Biochemist: The target is a WG repeat-containing protein from Candidatus Wildermuthbacteria: MSSELLAQYDSVDRFFDGFARVKKKDKEFHICPDGTPAYKERYDCVSPVFSPEGLAWVREAGQWFHIRRDGKPAYTERYDSVGPFFQGRALVRKGGSYFRITPDGKPVE

The starting nanobody, numbered sequentially along its chain, is: QVQLQESGGGLVQPGGSLRLSCAASGRTSDYDEMGWFRQAPGKGREFVASILLKNGITDYTDSVKGRFTISRDNAKNTMYLQMNNLKPEDTATYYCARWPMADGPDDDEGFAHWGQGTQVTVSS

This is the structural model for those sequences.
């Protein structure tokens, strides 16, 4: 990995399972081990890691959701808050209510 | 920074009970989740239970439902795991973890903090 390629980022987190979170010009996204962006999308915030299910949380335009490793939304739903996925479930908040969702954005029970 | 300290592990006979504690210190938020994970020798770390500190919503892995109860005391910044009817397969190092929900005051903190672990041994 070239140190000059990493110099373009305002910050670079440690790599975990093939990805690292970076900041550039008030946006966050993930990079590959060669220092190049993992996807074209840019977000206001992203979690540092993808879960074993292959999902990371992000914020865009004041709303929270999860993205896949290719940087695209995992589902169309948007939330007031989200947590990371563990064992196929994530806790989310919408309209003052907390509930758990599956990776496709559907409520559990 | 959050620091986590587990306690309450030990050696117990099958069918016995233990209560684990995880005390948090440093900067904390009720919007955090806390949880217990365990790792047996030669195996990966597995999820056991979690709790949202703000309102107490819980989750459990199937193998511990009905036997383990996670709870918290926000005034003491402490999470507990009551483990009843322990079985030899529950033998592991138990780790507490704390991670933010993304809407908290520290919404740019995106990773879990881990304790050092406490040993639980259920001997036949």
């Amino acid at each position: 990995m070239s140190s000059e390629l990493l110099a373009q980022y305002d910050s670079v987190d440690r790599f975990f399972d093939g990805f690292a979170r970076v900041k550039k010009k008030d946006k966050e996204f993930h990079i590959c081990p060669d220092g190049t962006p993992a996807y074209k999308e840019r977000y206001d915030c992203v979690s540092p890691v993808f879960s074993p299910e292959g999902l990371a949380w992000v914020r865009e335009a004041g709303q929270w959701f999860h993205i896949r490793r290719d940087g695209k939304p995992a589902y169309t739903e948007r939330y007031d808050s989200v947590g990371p996925f563990f064992q196929g479930r994530a806790l989310v908040r919408k309209g003052g209510s907390y509930f758990r969702i599956t990776p496709d954005g559907k409520p559990v029970e | 920074q959050v620091q986590l300290q587990e306690s309450g592990g030990g050696l117990v006979q099958p069918g016995g009970s233990l209560r684990l504690s995880c005390a948090a210190s440093g900067r904390t938020s009720d919007y955090d989740e806390m949880g217990w994970f365990r790792q047996a020798p030669g195996k990966g770390r597995e999820f056991v239970a979690s709790i949202l500190l703000k309102n107490g919503i819980t989750d459990y892995t199937d193998s511990v439902k009905g036997r383990f109860t996670i709870s918290r005391d926000n005034a003491k910044n402490t999470m507990y795991l009551q483990m009843n009817n322990l079985k030899p397969e529950d033998t592991a190092t138990y780790y507490c973890a704390r991670w933010p929900m993304a809407d908290g005051p520290d919404d740019d903190e995106g990773f879990a903090h881990w304790g050092q672990g406490t040993q639980v041994t259920v001997s036949s």

Structural biologist: Every structure and effect here is computed rather than measured, with outcomes reflecting how a model rates the predicted interface.

Biochemist: What does D30S+I57L do in the first trial?

Structural biologist: It ranks better than the start and becomes the incumbent. Binder position 30, in CDR1, has no stable contact either way. In CDR2, isoleucine 57 rests against target Y98, whereas leucine only grazes target L91, Y98 and R100. Binder E109 gains a salt bridge to target R21, but the substituted residues' own contacts don't explain the gain.

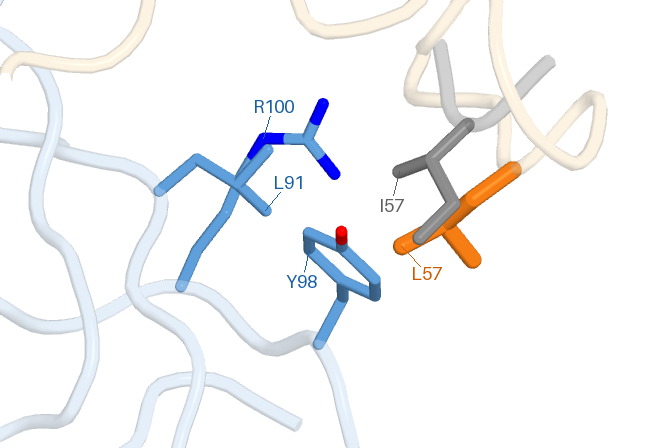
I57L, with the old side chain gray, the new one orange, and target L91, Y98 and R100 blue. Throughout, dashed lines are the polar contacts of just the one model drawn; only those that persist from model to model count as bonds in the text.

Biochemist: What about N55E+E109D on top of that?

Structural biologist: Predicted affinity increases, and both are kept. In CDR2, glutamate 55 lies against target Y98, which asparagine only brushes. In CDR3, the shorter aspartate 109 trades the salt bridge with target R21 for a backbone hydrogen bond and no longer sits close to target D13. Better packing or less repulsion between acids could be responsible.

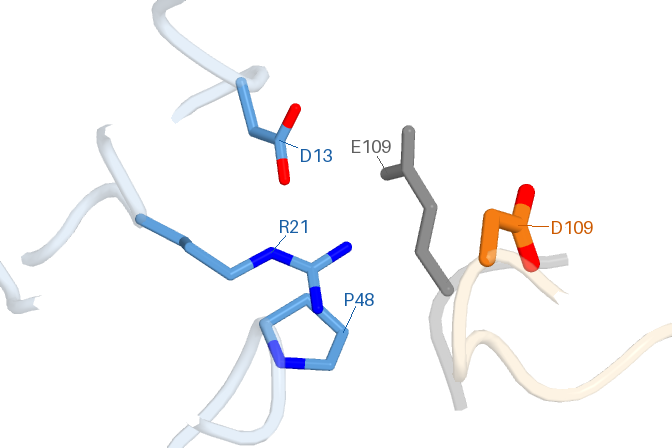
E109D with target D13, R21 and P48.

Biochemist: And P100R+D109Y, both in CDR3?

Structural biologist: The pair scores above the incumbent and replaces it. Binder position 100 goes from skimming target P84 to having no steady partner. Tyrosine 109 keeps the backbone bond to target R21 and adds packing against target C45, W57 and W64. An aromatic ring plausibly suits those tryptophans better than a carboxylate, though neither substitution is tested alone.

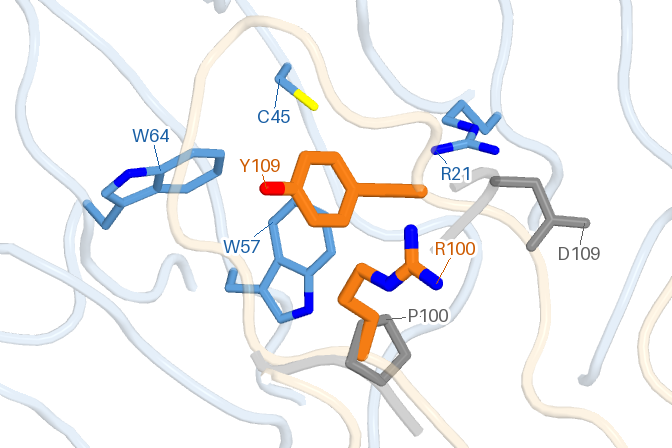
P100R+D109Y with target R21, C45, W57 and W64.

Biochemist: How does T58I+P105D fare?

Structural biologist: It ranks far worse, so the incumbent stays. CDR2 position 58 loses its backbone hydrogen bond to target R100, and CDR3 position 105 its light touch on target R59. Binder Y60 and D103 also lose backbone bonds, so both loops may shift.

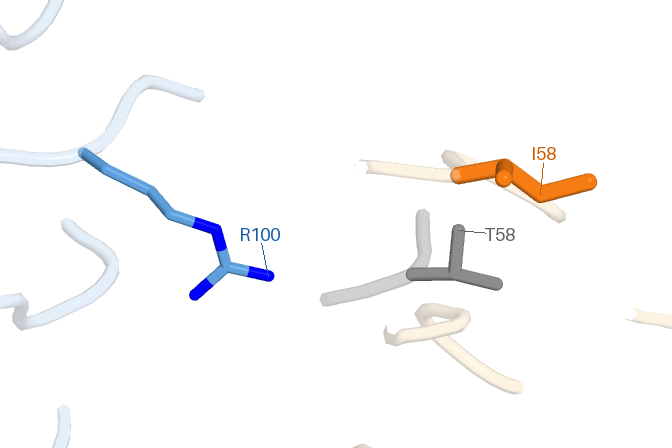
T58I with target R100.

Biochemist: What happens with L52F+A102R?

Structural biologist: It is predicted to impair binding and is dropped. Phenylalanine 52, in CDR2, covers target L91 and Y98 as leucine does, and arginine 102, in CDR3, still meets target W57 and W64. However, the backbone bond from 102 to target S81 goes, as does binder D59's salt bridge to target R100. The added bulk may displace neighbors.

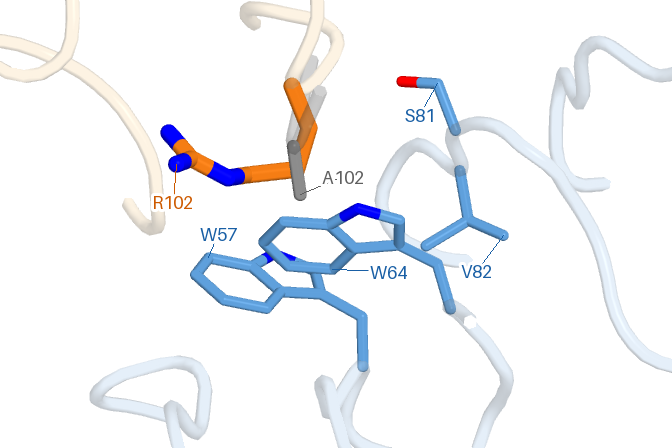
A102R with target W57, W64, S81 and V82.

Biochemist: And L52A+Y109E?

Structural biologist: A large predicted loss. Alanine 52 hardly reaches target L91 and leaves target Y98, while glutamate 109 holds none of the tyrosine's contacts. Both substitutions remove nonpolar surface from the interface, so either could be costly.

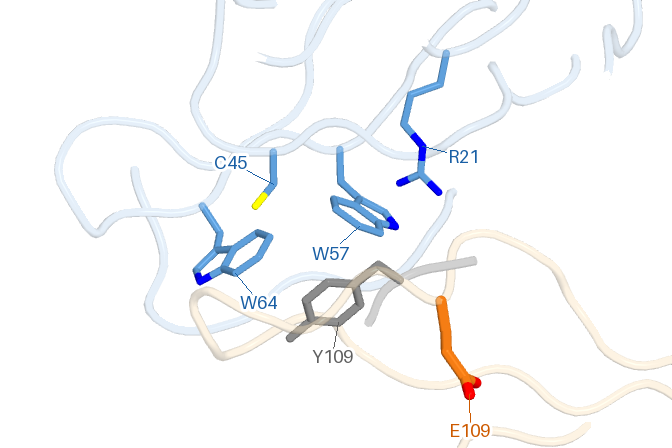
Y109E with target R21, C45, W57 and W64.

Biochemist: Where does L52Y+G110R land?

Structural biologist: Far below the incumbent. Tyrosine 52 retains the packing and adds a hydrogen bond to target Y98. In CDR3, arginine 110 turns glycine's faint contacts into packing on target R21, P48 and W57, plus a salt bridge to target E28. But it puts positive charge beside that R21, and binder D103 loses hydrogen bonds, which may outweigh the additions.

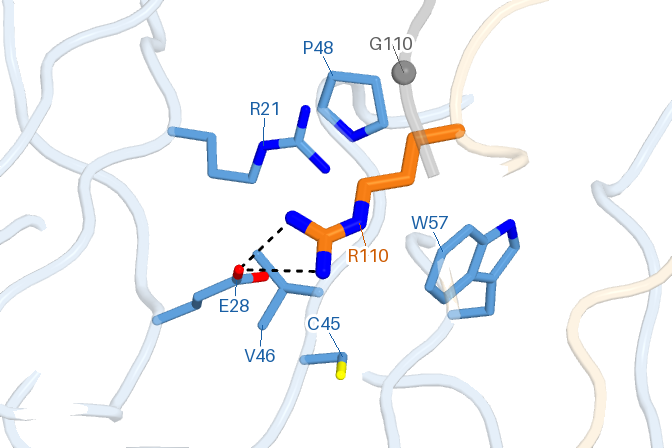
G110R with target R21, E28, P48 and W57.

Biochemist: What comes of L52W+L57F?

Structural biologist: Predicted affinity decreases sharply. Tryptophan 52 still meets target L91 and Y98, but position 57 moves from that tyrosine to target L91, and binder E55 comes off the tyrosine too. Two larger rings may crowd this part of CDR2.

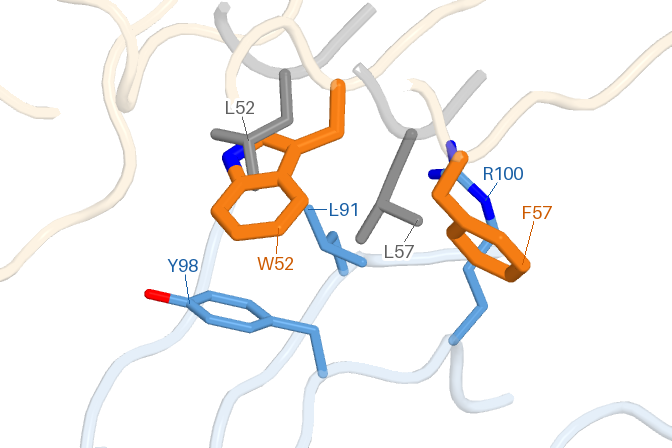
L52W+L57F with target L91, Y98 and R100.

Biochemist: How about D103Y+G110A?

Structural biologist: It ranks far worse, and the binder cannot be placed reliably, so new contacts are unknown. In the incumbent's CDR3, D103 hydrogen-bonds to target S81 and pairs with target R93. Tyrosine lacks the charge for that pairing, though losing glycine's flexibility at 110 could also matter.

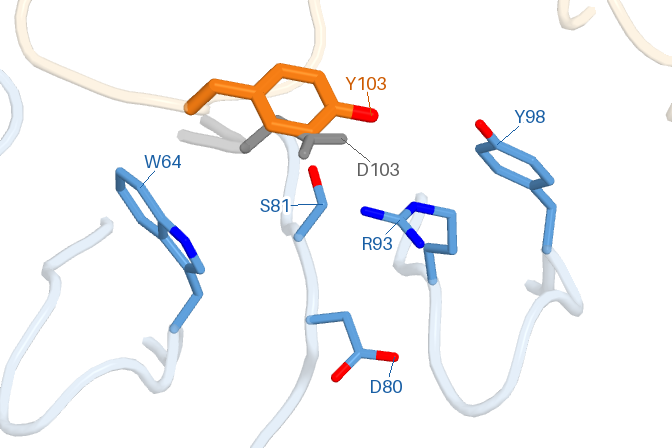
D103Y with target W64, S81 and R93.

Biochemist: And A102I+G110Y?

Structural biologist: A large predicted loss, again without a trustworthy pose. Binder A102 fits against target W57 and W64 while its backbone bonds to target V82, and binder G110 lies by target R21 and P48. Bulky replacements may prevent so close an approach.

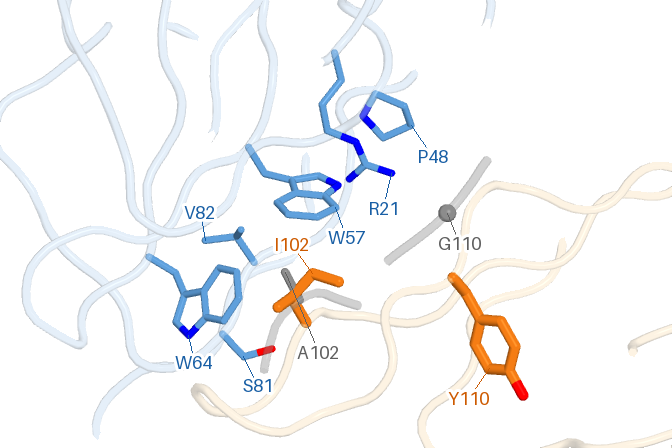
A102I+G110Y with target R21, P48, W57, W64 and V82.

Biochemist: What does L52Y+A102F give?

Structural biologist: It scores far below the incumbent. Both rings keep their predecessors' contacts, so those don't explain it. Elsewhere, binder Y60, D103 and Y109 lose backbone hydrogen bonds, suggesting that making room for the rings disturbs the wider fit.

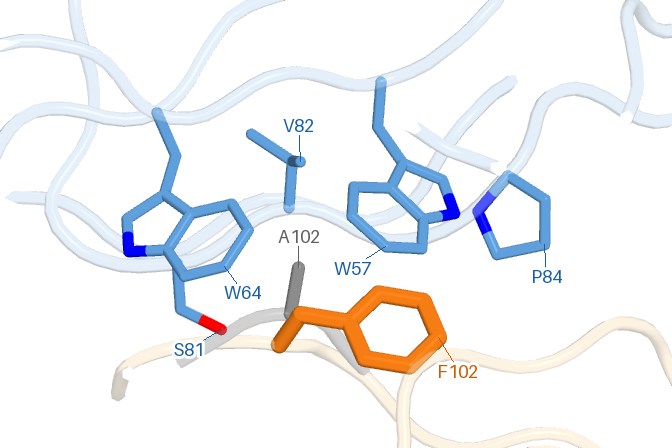
A102F with target W57, W64, S81 and V82.

Biochemist: L57I+Y109E restores two starting residues. What follows?

Structural biologist: Predicted affinity decreases steeply. Isoleucine 57 lies on target Y98 just as leucine does, whereas glutamate 109 gives up target R21, C45, W57 and W64. That points toward the missing tyrosine without isolating it.

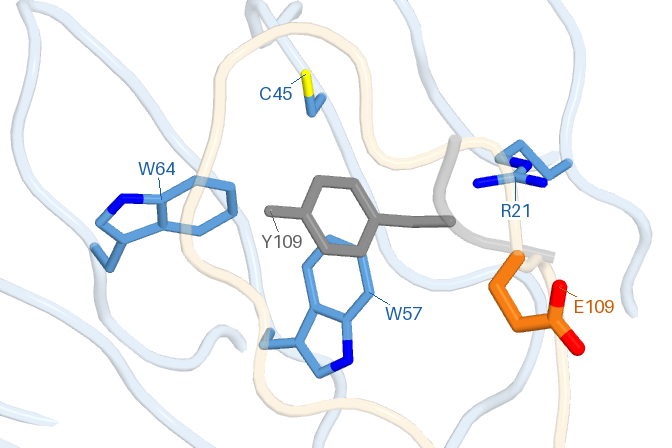
Y109E beside target R21, C45, W57 and W64.

Biochemist: What about L52K+L57P?

Structural biologist: It is predicted to impair binding severely, and no dependable pose emerges. Both leucines ordinarily lean on target Y98. Lysine would bring charge to a largely nonpolar patch, and proline could distort the CDR2 backbone.

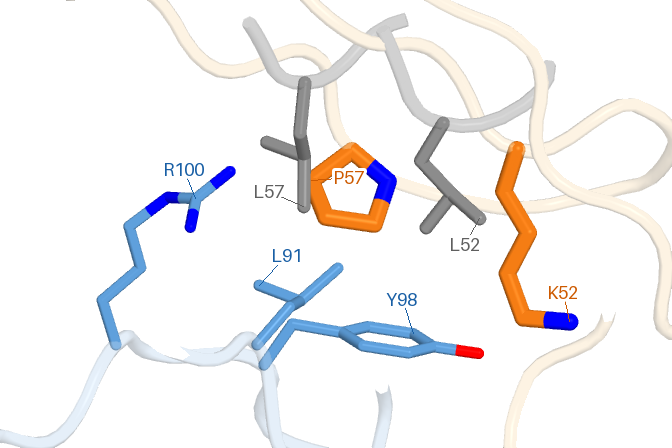
L52K+L57P with target L91, Y98 and R100.

Biochemist: And G104V+F111V, in CDR3?

Structural biologist: That ranks far worse. Position 104 only grazes target W64 with either residue. Phenylalanine 111 spans target D13, R14, P48 and V49, while valine reaches just the proline, probably being too short to cover that surface.

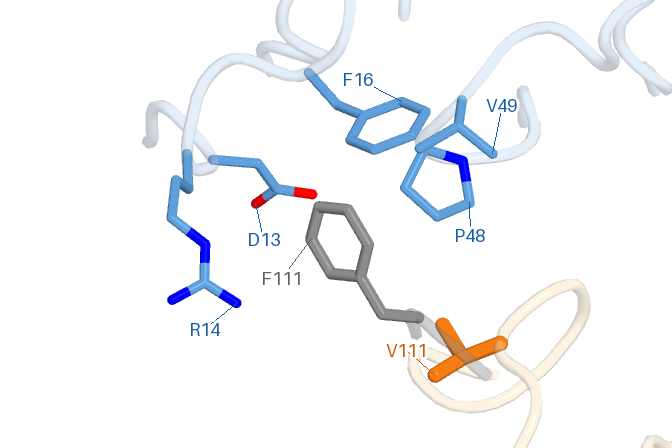
F111V with target D13, R14, P48 and V49.

Biochemist: How does L52G+M101D do?

Structural biologist: It brings a large predicted loss and leaves the binder's placement uncertain. Binder M101, in CDR3, nestles among target S81, V82, G83, L91, V92 and Y98. Burying aspartate there would likely be expensive, and glycine 52 removes another side chain from the same patch.

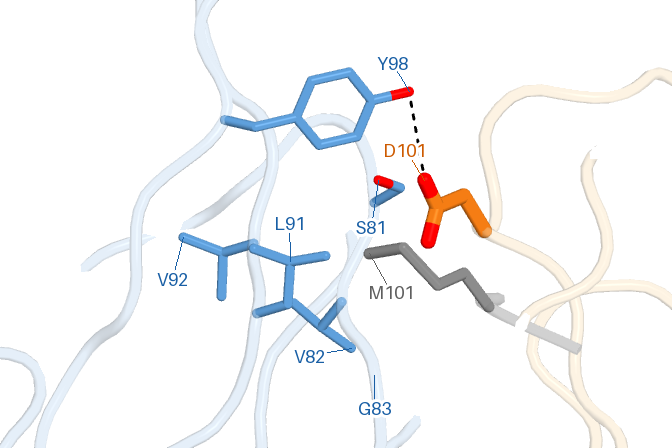
M101D with target V82, L91, V92 and Y98.

Biochemist: What is the result for T58I+Y109E?

Structural biologist: It scores far below the incumbent, with a pose too uncertain to read. Each substitution appears earlier with other partners, where binder 58 loses its bond to target R100 and binder 109 its tryptophan packing. The same may happen here.

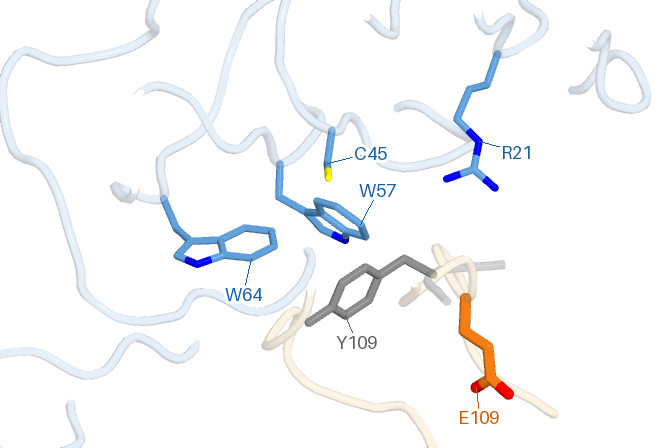
Y109E shown with target R21, C45, W57 and W64.

Biochemist: And A102T+D103V?

Structural biologist: Predicted affinity decreases greatly. Threonine 102 preserves alanine's contacts and adds a hydrogen bond to the backbone of target V82. Valine 103 merely brushes target S81, without aspartate's hydrogen bonds or its salt bridge to target R93. Losing that polar network is the likelier cause, although threonine may contribute.

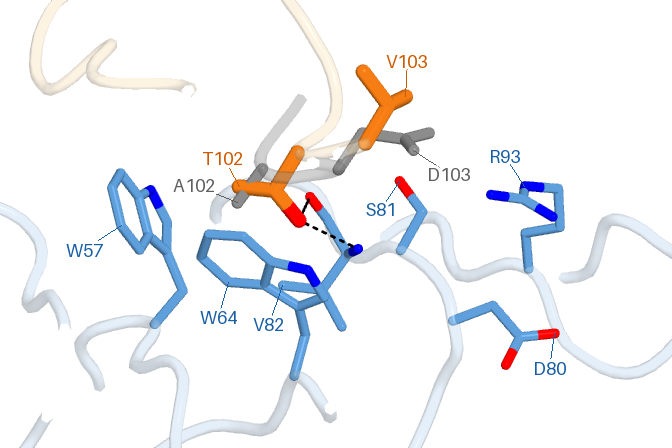
A102T+D103V with target W57, W64, S81, V82 and R93.

Biochemist: What does P105S+F111W do?

Structural biologist: It ranks far worse. Tryptophan 111 keeps phenylalanine's partners and adds target F16, while serine 105 loses proline's slight contact with target R59. Binder D103 comes away from target S81, so the larger ring or the loss of proline's rigidity may reshape CDR3.

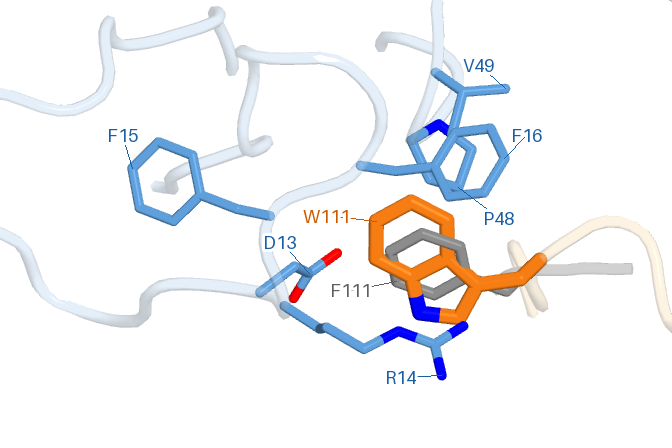
F111W with target D13, R14, F16, P48 and V49.

Biochemist: And D103H+F111M?

Structural biologist: A large predicted loss. Histidine 103 still touches target S81 but lacks aspartate's hydrogen bonds and salt bridge. Methionine 111 retains only target P48. Two CDR3 footholds shrink together, so their shares can't be separated.

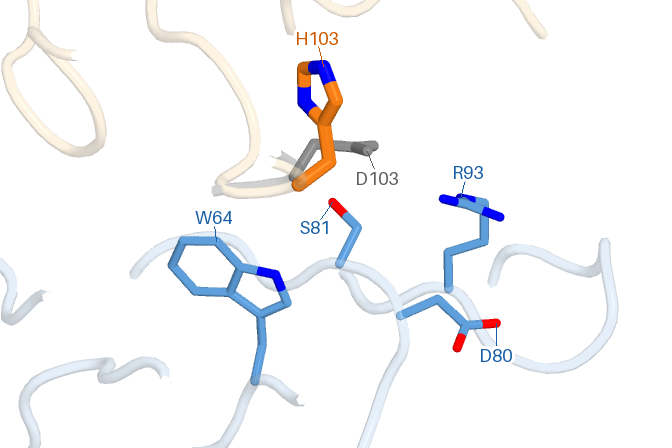
D103H with target W64, D80, S81 and R93.

Biochemist: Which design is best overall?

Structural biologist: The incumbent from the third trial, carrying D30S+N55E+I57L+P100R+E109Y. It ranks far better than the start, and its interface is confidently predicted. Its sequence is: QVQLQESGGGLVQPGGSLRLSCAASGRTSSYDEMGWFRQAPGKGREFVASILLKEGLTDYTDSVKGRFTISRDNAKNTMYLQMNNLKPEDTATYYCARWRMADGPDDDYGFAHWGQGTQVTVSS

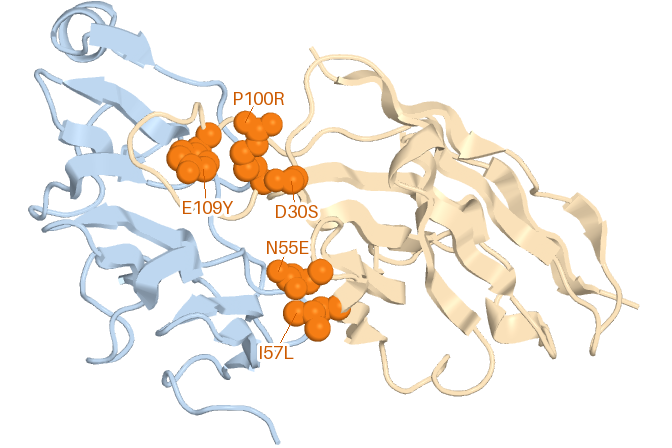
The whole final complex, with the target pale blue, the binder pale orange, and side chains that differ from the start as orange spheres.

Biochemist: So what does this target want from a binder?

Structural biologist: The substitutions come in pairs, so preferences at single positions are inferences. In CDR3, the predictions favor nonpolar M101 against target V82, L91 and Y98, and small A102 with its backbone bonded to target V82. They also favor acidic D103 facing target S81 and R93, aromatic Y109 on target W57 and W64, glycine at 110, and F111 across target P48 and V49.

In CDR2, they favor medium-sized leucines at 52 and 57, which join binder E55 around target Y98. Binder T58 makes a backbone bond to target R100, and binder D59 pairs with target R89 and R100. The binder's aromatic F37, F47 and W99 cover target F86, though these three and D59 are never varied.

The predictions argue against extra bulk at binder positions 52, 102 and 110, shrinking 52 or 111, placing acids at 101 or 109, and replacing D103. Added contacts are no guarantee of a predicted gain, particularly when existing hydrogen bonds disappear as they form.